# Shaping a minibinder against an Ideonella Hpt protein

The target is an Hpt domain-containing protein from Ideonella, possibly just one domain of it: MRTEALAVLRSLDPAGGSMFVLRVLKTYLGSLDRYLPEILAARGRGDAAALRMVVHSLKSSSLQIGAEPFGQLCAEIERELVALGLDSPGMDQRLATLAVDAQGVRRRVEWTLAEEAAR

The starting design is a minibinder of 94 residues: MESVRERLVRELERLVEELSDFFDDIFLLFLQYAVWAAARADESFVRSLFDAFEEADAELEGGDVDDEEVDEIERRLRDRLIRIVREQREREAQ

This is the structural model for those sequences.
């Protein structure tokens, strides 16, 4: 997990504490819990607009907390959805990769959250 | 009598509300925490943050901002916040 975003949050926290970092990381985990199921649902409905919205939100959230490789994957998928919609070649495989990589991000954020809570 | 710093903090709170329709929840938390810190910071930090938020708000309220433009504005504001925080830390270390 890249630490620049976390360092900013710690610098903003009054005593250099962890309150802001913990809140942001917990909020991010909640976003993953909300958005990953919606990716599958929107794809199943053929709802390209809903899928673009969710992938866009994951991109933005991930870049903000410093999950750069995952954020970049989301950005690539978003660009493909904008350009070609659901018919983009390999889109189902790309969404499957996103779901797998999101689990890796979840584990890293959970570890970072536990480390921060112990500080 | 309200100081300039106190007035700018109130304006920052207003600007976050205006920005709330454009940005994702995580970035909004960063902005909210920056304002909370500004309420306890020196005038230089508050002015720098106000200038950054006001510029972003003005660009977003221009009326014809597409998703790509919102992303660029968000990225610029994020990078500017990082610089503002770093500059504050450098001033405090002197």
């Amino acid at each position: 997990m890249r630490t620049e975003a976390l360092a900013v949050l710690r610098s903003l926290d009054p005593a250099g504490g962890s309150m802001f970092v913990l809140r942001v990381l917990k909020t991010y985990l909640g976003s993953l819990d909300r958005y990953l199921p919606e990716i599958l649902a929107a794809r199943g409905r053929g709802d390209a607009a809903a899928l673009r919205m969710v992938v866009h939100s994951l991109k933005s959230s991930s870049l903000q907390i410093g999950a750069e490789p995952f954020g970049q994957l989301c950005a690539e998928i978003e660009r493909e959805l904008v350009a070609l919609g659901l018919d983009s070649p390999g889109m189902d495989q790309r969404l499957a990769t996103l779901a797998v990589d999101a689990q890796g991000v979840r584990r890293r954020v959970e570890w970072t959250l536990a480390e921060e809570a112990a500080r | 009598m309200e100081s300039v710093r106190e007035r700018l903090v109130r304006e920052l709170e207003r600007l976050v509300e205006e920005l709330s329709d454009f940005f994702d929840d995580i970035f909004l938390l960063f902005l909210q925490y920056a304002v909370w810190a500004a309420a306890r910071a020196d005038e230089s930090f508050v002015r720098s943050l106000f200038d950054a938020f006001e510029e972003a708000d003005a660009e977003l309220e221009g009326g014809d901002v597409d998703d790509e433009e919102v992303d660029e504005i968000e990225r610029r504001l994020r990078d500017r916040l990082i610089r503002i925080v770093r500059e504050q830390r450098e001033r405090e270390a002197q």

The site is mostly helical. On the target, it combines a hydrophobic surface around V8, L9, L12, F20 and V24 with a polar stretch from H56 to Q64, and R34 offers a positive charge. The binder meets it mainly with helices 2 and 4.

All structures and outcomes here are computed predictions, with no affinity measurements behind them. Each round makes one swap in the running best. Target residues are marked as such, and all others belong to the binder.

## The edges of the interface

Would the binder bind better or worse after F27N? Worse, the prediction says. F27, in helix 2, rests against target Q64, whereas asparagine only grazes target S60 and Q64. The binder shifts, and D24 loses its hydrogen bond to target S61. The broad, nonpolar ring may help seat the helix.

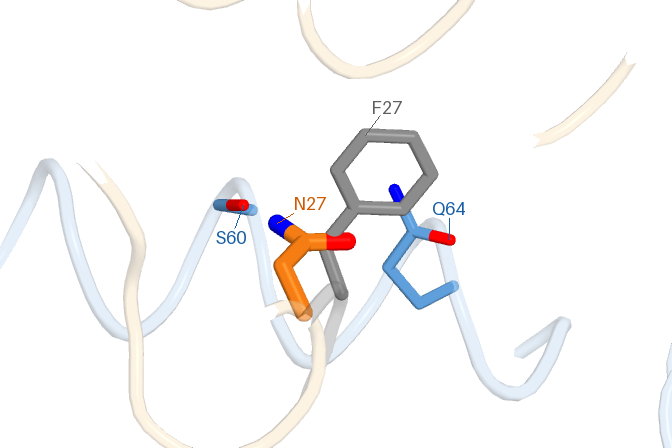
F27N beside target S60 and Q64, with the old side chain gray, the new one orange and target residues blue. Throughout, dashed lines are the polar contacts of just the one model drawn; a bond that most other predictions lack is treated as absent in the text.

Is F45Y positive, negative or null for predicted affinity? Negative, most likely. F45, in helix 3, just brushes target L12, and tyrosine makes no lasting target contact. Helix 2 rearranges its contacts, with W36 leaving target F20 and A37 leaving target L12. The added hydroxyl may act indirectly, by disturbing the binder's own packing.

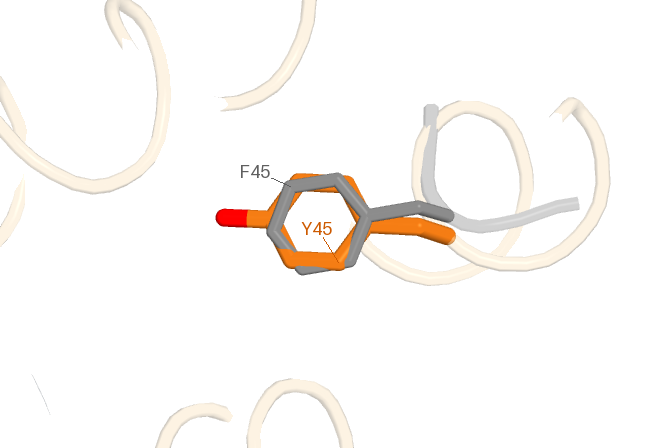
F45Y, with the old binder laid onto the new pose and no target residue near enough to draw.

Does R89K reduce the predicted affinity? No, it leaves it about as is. R89, in helix 4, lies against target S11 and hydrogen bonds to it. Lysine keeps the packing without the bond, which suggests that the bond adds little. R89 stays.

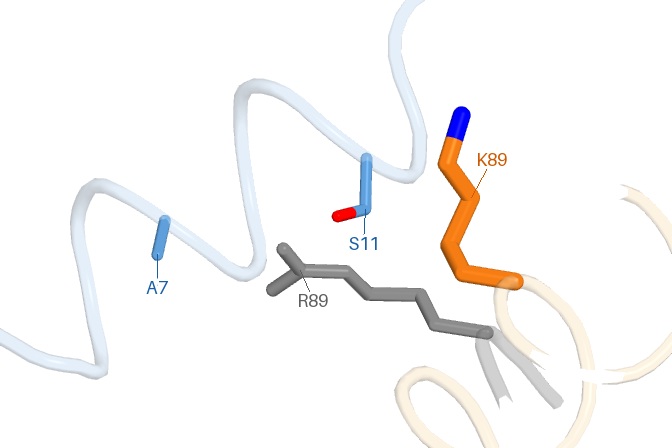
R89K near target A7 and S11.

## Along helix 2

Relative to the running best, would A37L be expected to raise or lower binding? Raise it, most likely. A37 packs against target L12, yet the larger leucine has no stable target contact in this model. Instead the binder settles differently: D24 gains a hydrogen bond to target Q64, D25 gains one to target S31, and L29 reaches target F20, while some other packing is lost. The benefit may come from this repositioning, and A37L joins the running best.

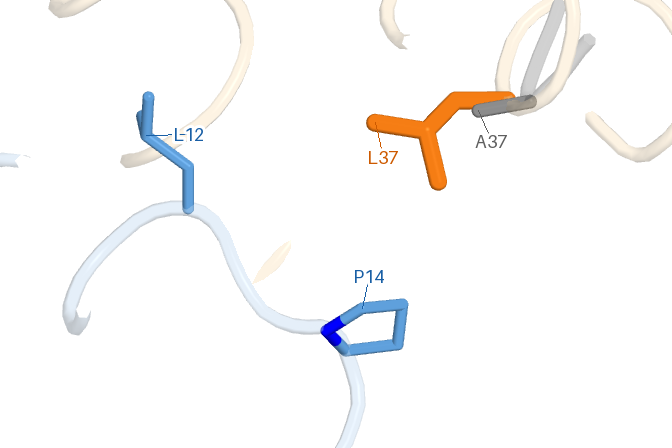
A37L near target L12 and P14, with the old binder laid onto the new pose.

Would binding be better or worse with D25N? Worse, apparently, in the model. D25 forms a salt bridge with target R34 and a hydrogen bond with target S31. Asparagine is similar in size but neutral, and it makes neither interaction. The missing charge is the likely cause.

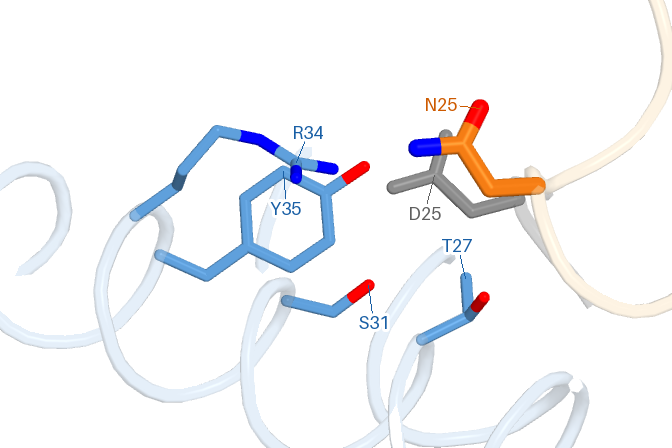
D25N among target T27, S31, R34 and Y35.

How does F30V rate for predicted affinity: positive, negative or null? Negative, most likely. F30 sits against target L12 and F20. Valine touches both, but presumably fills the space less fully. Two hydrogen bonds also disappear, from Y33 to the backbone of target L12 and from R86 to target S11.

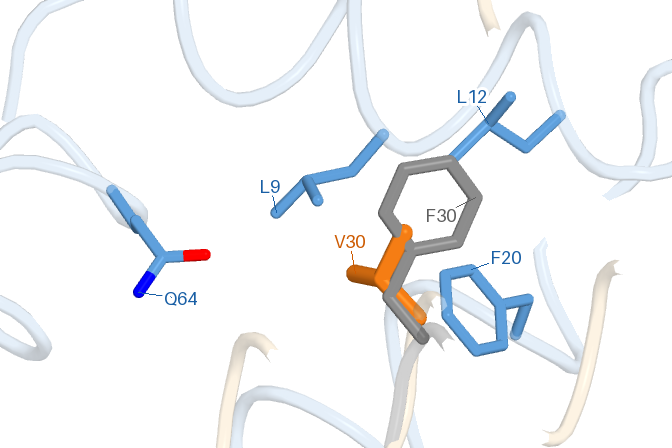
F30V with target L9, L12, F20 and Q64.

## Around target Q64 and R34

Does F27H reduce affinity? Yes, it is predicted to. In the current pose F27 only skims target Q64, and histidine does the same, so the direct contacts explain little. As with asparagine here, D24 loses its hydrogen bond to target S61. A smaller, more polar side chain may support that nearby residue less well.

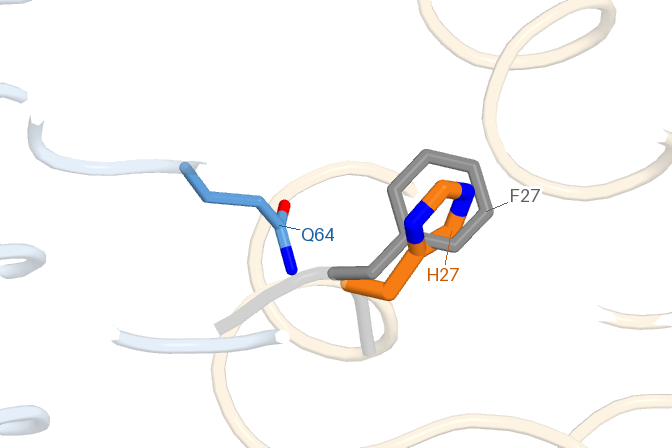
F27H next to target Q64.

Would R78Q be expected to raise or lower binding? Lower it, most likely. R78, in helix 4, makes only glancing contact with target Q64, as does the shorter, neutral glutamine. Elsewhere, the hydrogen bonds from D24 to target Q64 and from D25 to target S31 are lost. Arginine may help organize this polar region indirectly.

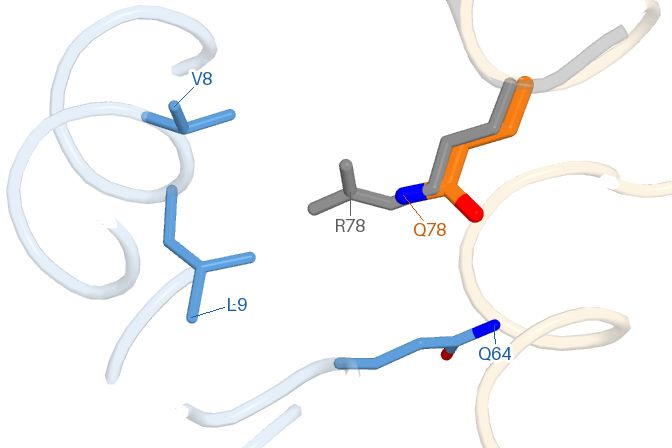
R78Q near target V8, L9 and Q64.

Would the binder bind better or worse after D25E? Neither, it should be similar by prediction. Glutamate keeps the salt bridge with target R34 and trades the hydrogen bond to target S31 for packing against target T27. Taken with D25N, this suggests that charge matters more than length. D25 stays.

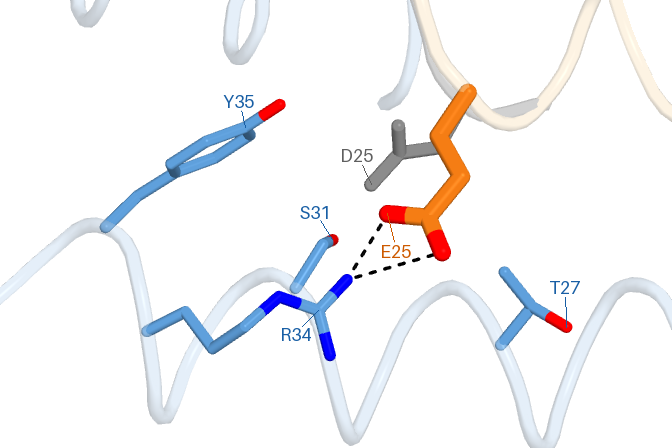
D25E among target T27, S31, R34 and Y35.

Is R78K positive, negative or null for computed affinity? Negative, most likely. Lysine keeps the positive charge and even hydrogen bonds to target Q64, which arginine only brushes. The contacts do not explain the decline, but charge alone seems unable to stand in for arginine.

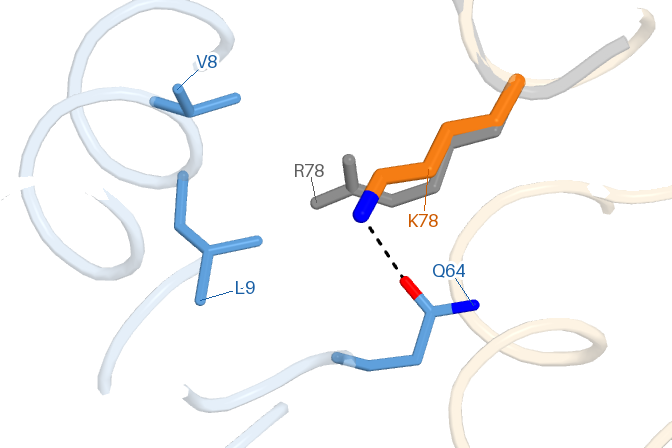
R78K near target V8, L9 and Q64.

## The loop and the central contacts

Does D24N reduce the predicted affinity? Yes, and sharply. D24, in the loop before helix 2, nestles against target S57 and S60 and hydrogen bonds to target S60, S61 and Q64. Asparagine keeps only faint contact, and E74 also loses its bond to target S60. A carboxylate offers two charged acceptor oxygens, which probably suit this cluster of donors far better than a neutral amide does.

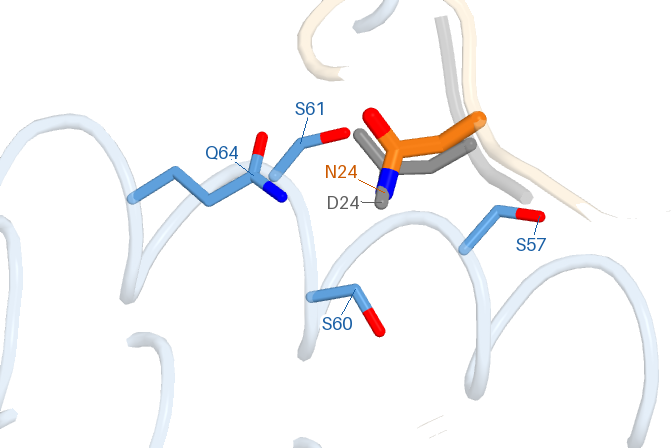
D24N facing target S57, S60, S61 and Q64.

Would F30S be expected to raise or lower binding? Lower it, most likely by a wide margin. Small, polar serine hardly reaches target L12 and F20, where phenylalanine packs, and the same Y33 and R86 hydrogen bonds vanish as with valine. The decline from phenylalanine through valine to serine points to a need for hydrophobic bulk.

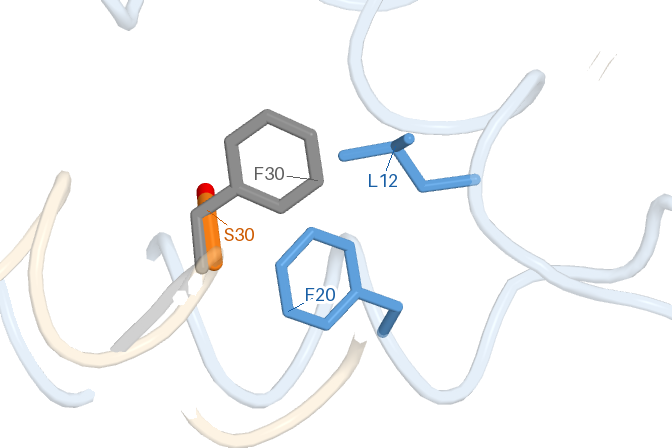
F30S with target L12 and F20.

Would binding be better or worse after I26M? Worse, according to the model. I26, early in helix 2, fits among target V24, T27, Y28, S61 and Q64. Methionine keeps these contacts except target Q64, and D24 loses its bond to that same residue. The branched, stiffer isoleucine may fit this hollow better than a flexible chain.

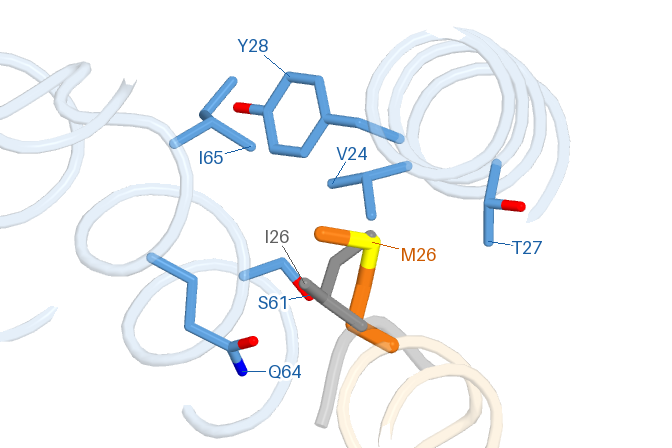
I26M among target V24, T27, Y28, S61, Q64 and I65.

Does R78M rate as positive, negative or null for predicted affinity? Strongly negative, most likely. Methionine gives up even arginine's light touch on target Q64, and D24 rearranges, losing its bond to target Q64 while gaining one to the backbone of target S61. These contacts do not account for so large a drop, though a nonpolar side chain may be especially ill suited to this spot.

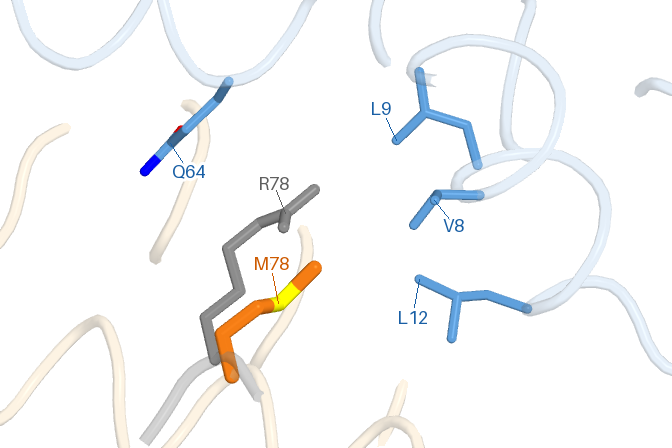
R78M near target V8, L9, L12 and Q64.

## Beside target L12 and F20

Does Y33Q reduce the predicted affinity? No, it raises it. Like tyrosine, glutamine at this helix 2 position hydrogen bonds to the backbone of target L12 and packs against target L12 and F20. The slimmer side chain may let its neighbors settle: L29 gains target T27, F30 gains target L9, and W36 gains target P14. The bonds from D24 to target Q64 and from D25 to target S31 are lost, so neither appears essential. Y33Q joins the running best.

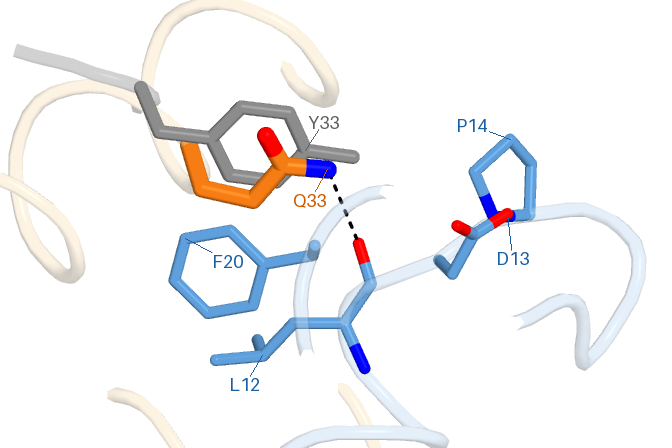
Y33Q beside target L12, D13, P14 and F20.

Relative to the running best, would Q33I be expected to raise or lower binding? Lower it, most likely. Isoleucine still touches target F20, but it loses the packing on target L12, and its side chain cannot hydrogen bond to that residue's backbone. New W36 contacts with target M19 and F20 do not appear to compensate. The position seems to favor a hydrogen bond donor, which both tyrosine and glutamine provide.

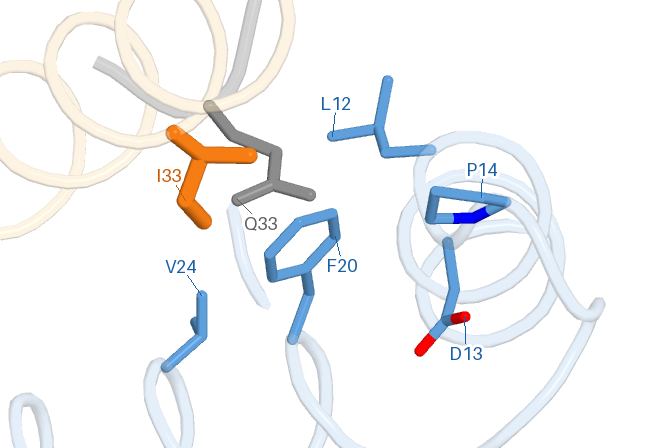
Q33I beside target L12, D13, P14, F20 and V24.

## What this target wants from a binder

The best design overall carries A37L+Y33Q: MESVRERLVRELERLVEELSDFFDDIFLLFLQQAVWLAARADESFVRSLFDAFEEADAELEGGDVDDEEVDEIERRLRDRLIRIVREQREREAQ

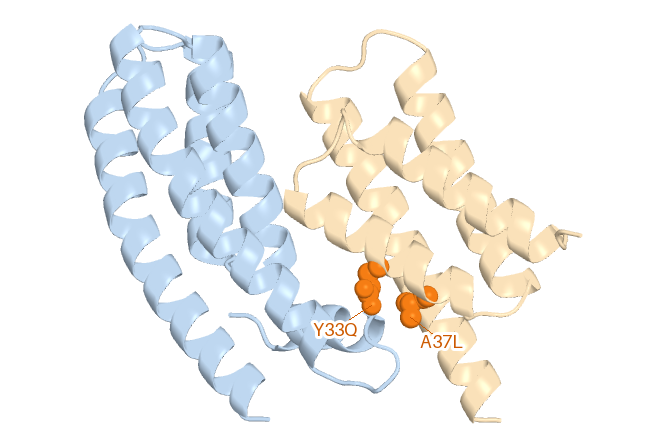
The final complex, with the target pale blue, the binder pale orange and the side chains that differ from the start as orange spheres.

This design is predicted to bind far better than the start, with a confidently modelled interface in which L37 now packs against target L12 and P14, and R78 hydrogen bonds to target Q64.

The predictions favor a hydrophobic face on helix 2, with branched I26 against target V24, T27 and Y28, bulky F30 against target L9, L12 and F20, and phenylalanine at 27 beside target Q64. Further along, they prefer leucine to alanine at 37, and at 33 a slim hydrogen bond donor that reaches the backbone of target L12.

Among the polar contacts, they favor aspartate at 24 for target S60 and S61, either acidic residue at 25 for target R34, and arginine at 78. Position 89 accepts arginine or lysine. D71 pairs with target K59 and E74 bonds to target S60 and Q64, although neither is tested by a swap.

The largest predicted losses come from neutralizing D24, placing a small polar residue at 30, or making 78 nonpolar. The predictions also argue against removing the charge at 25, making 27 or 45 more polar, putting methionine at 26, or giving up the hydrogen bond at 33.